A nanobody against the transcriptional regulator BetI

A phenylalanine at the end of a helix marks this site on BetI, a transcriptional regulator from a Paracoccaceae bacterium. Around it lie another phenylalanine, a tyrosine and a rim of charged side chains. Every structure and binding effect here is computed, and none is measured.

The target sequence: MFETMRHLLRILRATHKQYLEFAFHPKDRLLAIFDAHFDPKFFTPQHCSFWVQFWSVAPYSAHLERLHRINQSRVKSHFHAELAPLVPAPFCETMRRILQSYLDGVWLSVAQSDREMDPQHARQEARVLIELVLSKEFGGSI

The starting nanobody: DVQLQASGGGSVQAGGSLRLSCVASQNISSIYHMGWYRQVPGSQRERVALIFGDTTKYAGSVEGRFTISRDNAKNSIYLQMNNLKPEDSAVYYCRALEGDDYWGQGTQVTVSS

Structure prediction before any mutation:
Amino acid sequence: MFETMRHLLRILRATHKQYLEFAFHPKDRLLAIFDAHFDPKFFTPQHCSFWVQFWSVAPYSAHLERLHRINQSRVKSHFHAELAPLVPAPFCETMRRILQSYLDGVWLSVAQSDREMDPQHARQEARVLIELVLSKEFGGSI
Amino acid sequence: DVQLQASGGGSVQAGGSLRLSCVASQNISSIYHMGWYRQVPGSQRERVALIFGDTTKYAGSVEGRFTISRDNAKNSIYLQMNNLKPEDSAVYYCRALEGDDYWGQGTQVTVSS
Repeated sequence: MFETMRHLLRILRATHKQYLEFAFHPKDRLLAIFDAHFDPKFFTPQHCSFWVQFWSVAPYSAHLERLHRINQSRVKSHFHAELAPLVPAPFCETMRRILQSYLDGVWLSVAQSDREMDPQHARQEARVLIELVLSKEFGGSI
Repeated sequence: DVQLQASGGGSVQAGGSLRLSCVASQNISSIYHMGWYRQVPGSQRERVALIFGDTTKYAGSVEGRFTISRDNAKNSIYLQMNNLKPEDSAVYYCRALEGDDYWGQGTQVTVSS
């Protein structure tokens, strides 16, 4: 499991860099995080099920726990970097938690599916969620 | 495995128009990220026009002059280039990203003063 997870994390990082090359604006850079996770290399029941197993066992293995912590820190840093120009500083961590929870929840849903899910639908949902998170009313009303 | 074939480049006077075509070897309806890039020798390849599903985005230097479009029935994307300027001279590459990263071979655009 450890070496497989390290390999998958390298591929995910490389895939994210590829999607950043499609970004013109800060919002597009934020979307690139979702696009990498919804890429056909990752967006399958087999792959997402393996990640769910990793999440369940990582707290009980020193090697896997360390790898999980490194990955969590990396993903958090990516979200913060892309949210920083888009939302007021006091809301950045809250918006990051909302977006990352959605991302993890989508992979959990794929892991539970007997069928491959359409990544284009997931991308469209991510766009809607990002628009809601970036809404001026959200910053003004709360 | 997707193969992309770019065509439609050529030489044109400033103020002229060209239409680039990129034909894919397979159905592109499942490919979400497609676009056009350009490169001048000695420079980095730059984004020109991108299409994601029904959304289009343009570099500021071409907005209002260039139009990207997609025809899933013909497995093709297009770049309509109007009011061409000498600074638009470059090799234009089409790209598709879905699982793997696919690039066309490029087509030369030369705009004379």

Numbering runs sequentially along each chain, with no antibody scheme. Substitutions are always in the binder, and each design is made from, and compared with, the best so far: the incumbent.

Problem. Binder Phe52, in CDR2, grazes the target's Phe22 and Arg127, while Leu97, in CDR3, rests against its Gln18, Tyr19 and Phe22. Do Phe52 to Tyr and Leu97 to Val affect binding?

Solution. They seem to: predicted binding weakens greatly, and no reliable pose emerges. The shorter valine may fail to reach the aromatic rings, though the added hydroxyl at 52 could also be responsible.

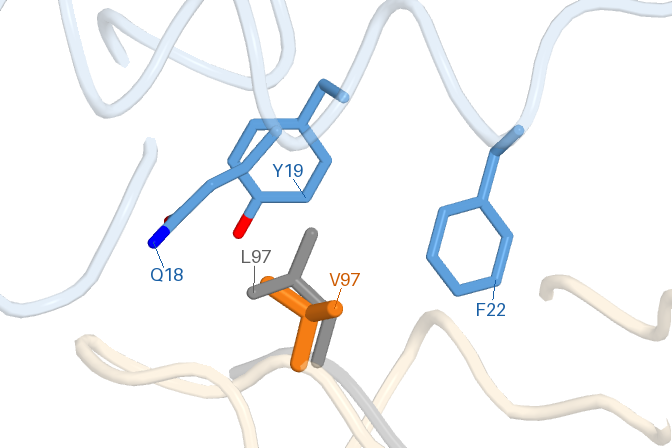
Leu97 to Val beside Gln18, Tyr19 and Phe22, with the old side chain gray, the new one orange and target residues blue. In every panel, a dashed line is a polar contact in that particular model; some don't hold up in repeat predictions, and the text doesn't count them.

Problem. In CDR1, His33 contacts the target's Tyr19, Phe22 and Arg123 and hydrogen-bonds to its Asp35. In CDR2, Leu50 lies against target Phe22 and Phe24. With His33 to Ile and Leu50 to Met, does the design bind more tightly than the incumbent?

Solution. No, predicted binding is essentially unchanged, and the incumbent stays. Both new side chains keep the aromatic contacts. Ile33 loses Arg123 and Asp35, but binder Tyr32 now hydrogen-bonds to Asp35, which may compensate.

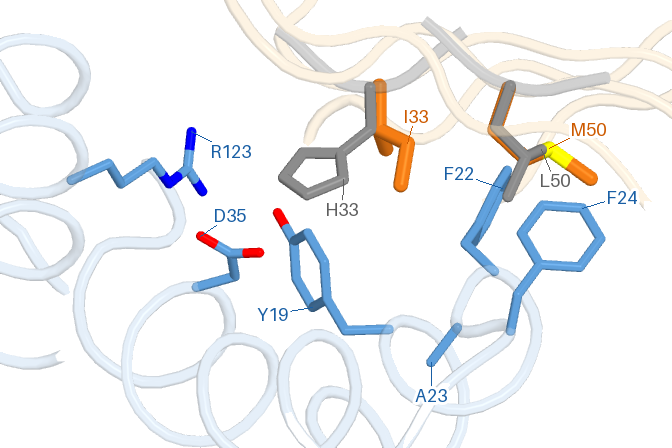
His33 to Ile and Leu50 to Met, with target Tyr19, Phe22, Phe24, Asp35 and Arg123.

Problem. Binder Tyr32 leans on the target's Gln120 and Arg123 and hydrogen-bonds to its Arg127. Leu97 meets target Gln18, Tyr19 and Phe22. Briefly, what should we expect from Tyr32 to Ser with Leu97 to Ile?

Solution. They are expected to diminish binding sharply, and the binder cannot be placed with confidence. Serine gives up a broad ring, and isoleucine branches closer to the backbone than leucine does. Either could spoil the fit.

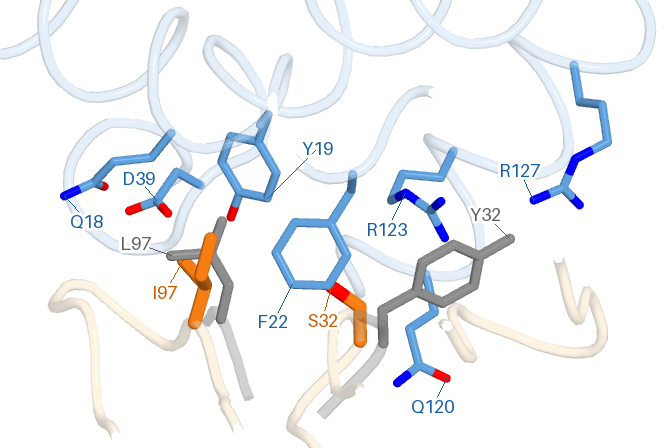
Tyr32 to Ser and Leu97 to Ile, with target Gln18, Tyr19, Phe22, Gln120, Arg123 and Arg127.

Problem. Lys57, in CDR2, lies along the target's Phe24, and Leu97 sits against its Gln18, Tyr19 and Phe22. What is your verdict on Lys57 to His with Leu97 to Phe: help, hindrance or neither?

Solution. A large predicted hindrance, again without a trustworthy pose. A rigid ring may not fit where leucine does. Suspicion gathers on position 97, although it has not been changed alone.

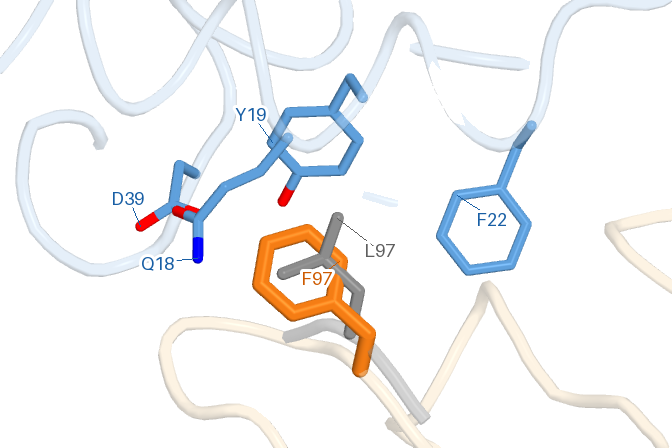
Leu97 to Phe beside target Gln18, Tyr19, Phe22 and Asp39.

Problem. Ser29, in CDR1, makes a backbone hydrogen bond to the target's Gln120, and Tyr58, in CDR2, just brushes its Phe24. Tell me whether Ser29 to Gly and Tyr58 to His affect binding.

Solution. In the prediction they don't appear to, so neither is kept. Gly29 hardly meets Gln120, His58 still brushes Phe24, and binder Lys57 gains contact with target Asp28. The lost hydrogen bond seems dispensable.

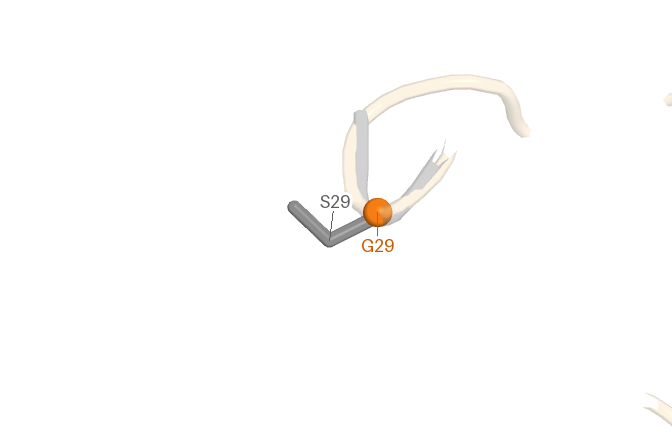
Ser29 to Gly, with no target residue near enough to be drawn.

Problem. Binder Tyr32 contacts the target's Gln120, Arg123 and Arg127, while Met34, also in CDR1, only skims its Phe22. Does a design with Tyr32 to His and Met34 to Thr bind more tightly?

Solution. Yes, it is predicted to, and it becomes the incumbent. His32 stays against Gln120 and Arg123, and Thr34 remains marginal. The hydrogen bond to Arg127 disappears, as does binder Ser29's to Gln120, so the contacts do not explain the gain.

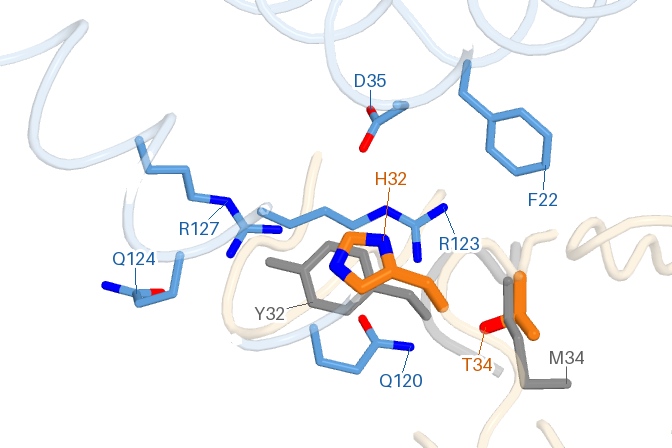
Tyr32 to His and Met34 to Thr, with target Phe22, Gln120, Arg123 and Arg127.

Problem. Binder His32 now rests on the target's Gln120 and Arg123. Asp101, in CDR3, sits near a like charge, the target's Glu21. What is the expected effect of His32 to Trp with Asp101 to Lys?

Solution. Binding is expected to fall steeply. Yet Trp32 extends its contacts to target Gln124 and Arg127, and Lys101 forms a salt bridge with Glu21. Binder Ala59 does lose target Phe24, but the contacts give no clear cause. A richer-looking interface need not be a better one.

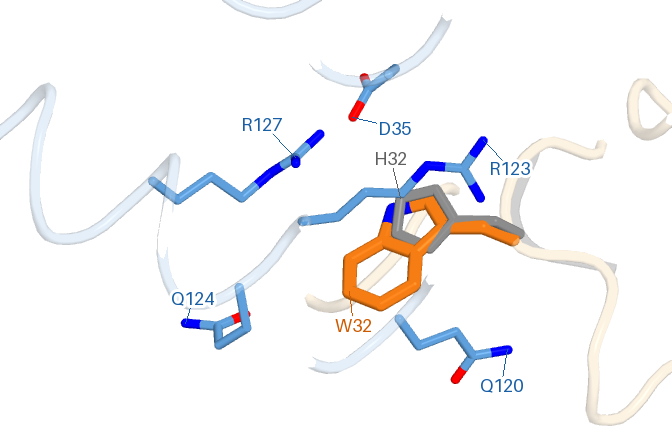
His32 to Trp among target Asp35, Gln120, Arg123, Gln124 and Arg127.

Problem. In CDR2, Leu50 touches the target's Phe22 and Phe24, and Ala59 touches Phe24. Are Leu50 to Val and Ala59 to Leu a help, a hindrance or neither?

Solution. A predicted help, and both are carried forward. Val50 keeps both rings, Leu59 only grazes Phe24, and binder Phe52 gains contact with target Asp28. The smaller valine may let CDR2 settle differently, but we cannot apportion the credit.

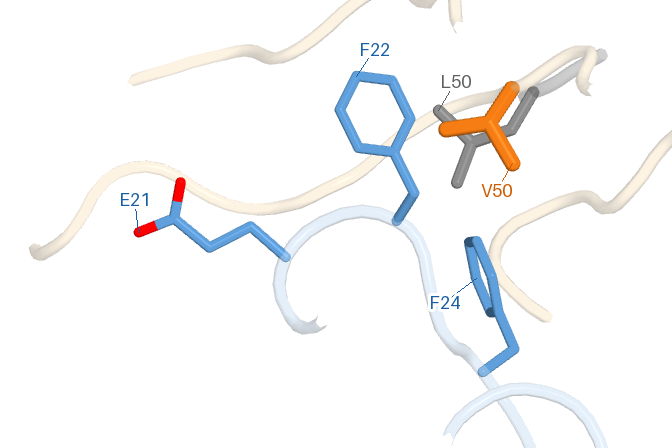
Leu50 to Val beside target Glu21, Phe22 and Phe24.

Problem. Binder Phe52 now contacts the target's Phe22 and Asp28. Gly99, in CDR3, hydrogen-bonds through its backbone to target Asp39 and Lys41. Do Phe52 to Arg and Gly99 to His affect binding?

Solution. They seem to: modelled binding is much weaker. Arg52 lies against target Tyr19 and Phe22, while His99 loses the backbone bonds and merely brushes target Arg10. Binder Glu98 also loses its salt bridge to target Arg123. Perhaps this stretch of CDR3 needs glycine to lie close.

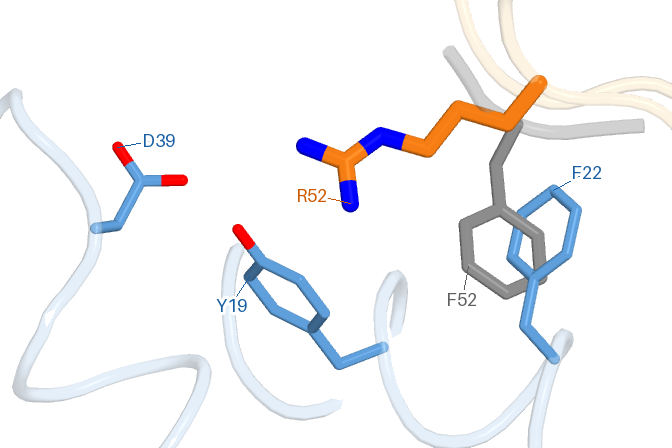
Phe52 to Arg near target Tyr19, Phe22 and Asp39, with the old binder laid onto the new pose.

Problem. Binder His33 touches the target's Tyr19 and Phe22 and hydrogen-bonds to its Asp35. Glu98, in CDR3, meets target Pro40 and pairs with Arg123. Do His33 to Arg and Glu98 to Gln give tighter binding than the incumbent's?

Solution. No; predicted binding is far weaker, with no dependable pose. One substitution adds a positive charge near Arg123 and the other removes its negative partner, so both may be unwelcome.

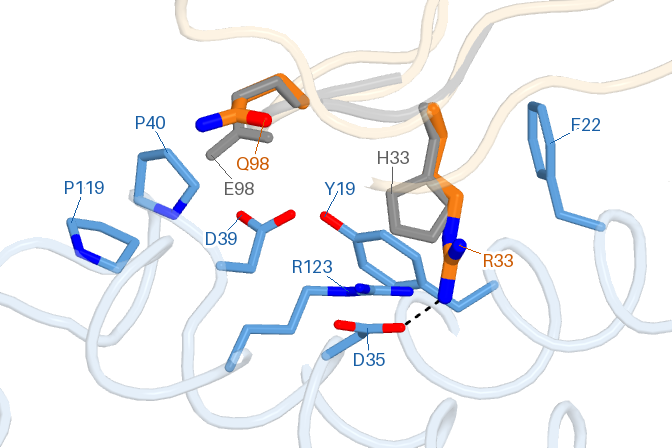
His33 to Arg and Glu98 to Gln, with target Tyr19, Phe22, Asp35, Pro40 and Arg123.

Problem. In CDR2, Phe52 lies against the target's Phe22 and Asp28, and Asp54 has only a glancing contact with its Arg127. In short, what do you expect from Phe52 to Asn with Asp54 to Thr?

Solution. They are expected to enhance binding, and this design takes over as incumbent. Asn52 hydrogen-bonds to the backbone of Phe22, while Thr54 has no lasting target contact. An amide suits exposed backbone at a helix end, which plausibly explains the gain, though Thr54 may contribute indirectly.

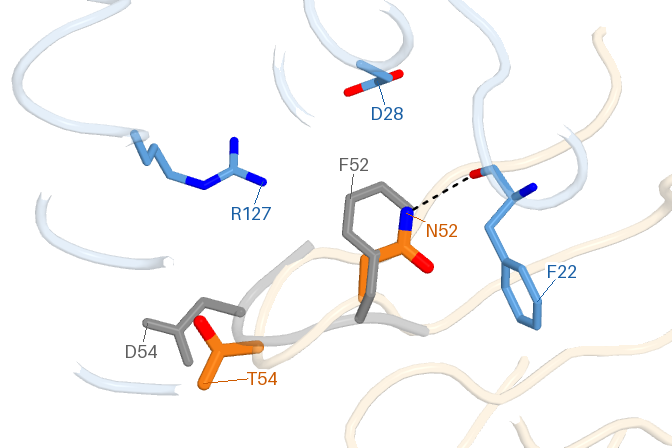
Phe52 to Asn and Asp54 to Thr, with target Phe22, Asp28 and Arg127.

Problem. Binder Asn52 now holds the backbone of the target's Phe22, and Leu97 still meets its Gln18, Tyr19 and Phe22. How do you judge Asn52 to Ser with Leu97 to Tyr?

Solution. A major hindrance, by prediction. Ser52 loses the hydrogen bond, probably for lack of reach. Tyr97 touches the same residues as leucine, but binder Arg47 slips off Phe22, hinting that the larger ring shifts the fit.

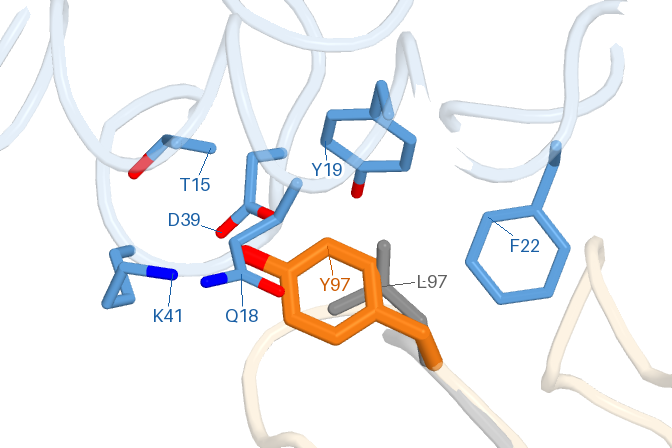
Leu97 to Tyr among target Thr15, Gln18, Tyr19, Phe22, Asp39 and Lys41.

Problem. Gly53, in CDR2, scarcely reaches the target's Gln120. Arg95, in CDR3, lies against its Phe22 and forms a salt bridge with its Glu21. Do Gly53 to Leu and Arg95 to Gln make a difference?

Solution. They seem to: computed binding drops heavily, and the pose becomes uncertain. Neutral glutamine cannot make the salt bridge, though replacing glycine could also strain CDR2.

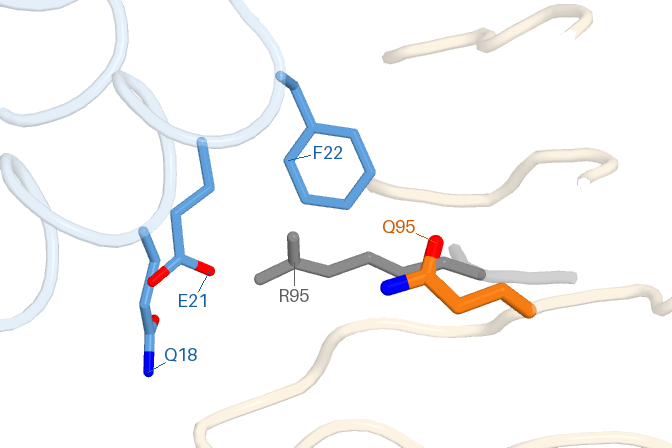
Arg95 to Gln beside target Gln18, Glu21 and Phe22.

Problem. Binder Leu59 rests on the target's Phe24 in the incumbent, and Arg95 engages its Glu21 and Phe22. With Leu59 to Val and Arg95 to Leu, is binding tighter?

Solution. No; it is predicted to be much weaker, and no convincing complex forms. Leucine might suit the ring of Phe22 but offers Glu21 no partner. Valine's shorter reach may add to the loss.

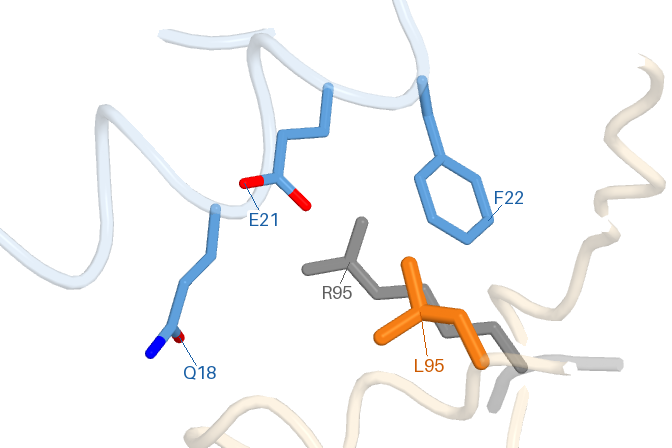
Arg95 to Leu beside target Gln18, Glu21 and Phe22.

Problem. Binder Tyr58 only skims the target's Phe24, while Arg95 pairs with its Glu21 and touches its Phe22. What should Tyr58 to Ile with Arg95 to Gln do?

Solution. They are expected to diminish binding severely, leaving the pose unresolved. Position 58 tolerated histidine earlier, whereas every design lacking Arg95 fares badly. The arginine is the likelier cause.

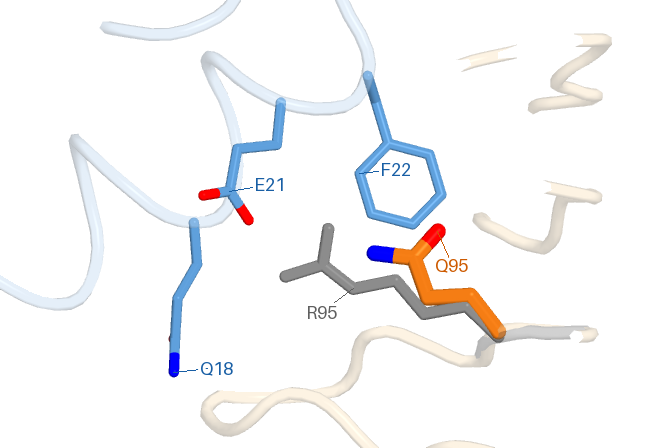
Arg95 to Gln near target Gln18, Glu21 and Phe22, with the variant laid onto the earlier design's pose.

Problem. Binder Leu97 contacts the target's Gln18, Tyr19 and Phe22, and Glu98 meets its Pro40 and Arg123. Your verdict, please, on Leu97 to Glu with Glu98 to Pro: help, hindrance or neither?

Solution. A large predicted hindrance, with no credible pose. Glutamate brings charge to an aromatic patch, while proline removes the salt bridge to Arg123 and constrains the loop. Either may suffice.

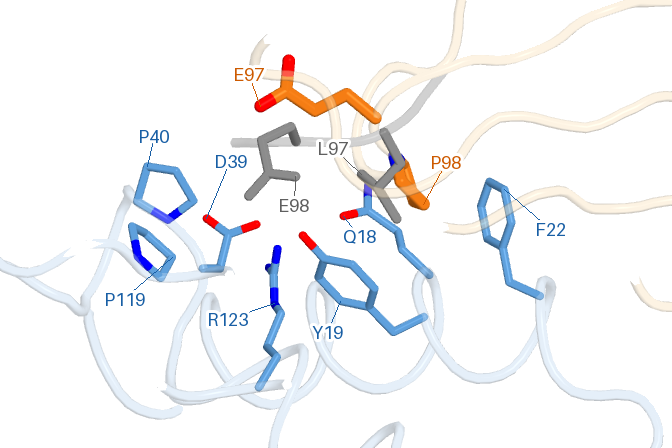
Leu97 to Glu and Glu98 to Pro near target Tyr19, Phe22, Pro40 and Arg123, with the variant laid onto the earlier design's pose.

The best design overall carries Tyr32 to His, Met34 to Thr, Leu50 to Val, Phe52 to Asn, Asp54 to Thr and Ala59 to Leu. It is predicted to bind far better than the start, with a confidently modelled interface.

Its sequence: DVQLQASGGGSVQAGGSLRLSCVASQNISSIHHTGWYRQVPGSQRERVAVINGTTTKYLGSVEGRFTISRDNAKNSIYLQMNNLKPEDSAVYYCRALEGDDYWGQGTQVTVSS

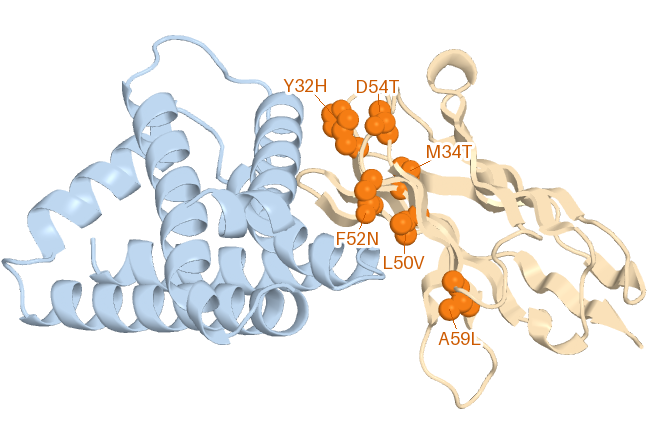
The whole final complex, with the target pale blue, the binder pale orange and side chains that differ from the start as orange spheres.

What does this target want? The predictions favor surrounding its Phe22 and keeping CDR3 intact: Arg95 to pair with target Glu21, Leu97 against Tyr19 and Phe22, Glu98 to pair with Arg123, and Gly99 for backbone bonds to Asp39 and Lys41. They favor nonpolar side chains at binder positions 50 and 59, facing target Phe24, and asparagine at 52 to meet the backbone of Phe22. Framework Tyr37 and Arg47, never varied, hydrogen-bond to the neighbouring target backbone. Histidine suits binder positions 32 and 33, though isoleucine appears tolerable at 33.

The predictions disfavor neutralizing Arg95 or Glu98, reshaping Leu97, putting arginine at 33 or 52, and combining Trp32 with Lys101. Because substitutions always came in pairs, these preferences are inferences, strongest at 95 and 97, where the pattern repeats.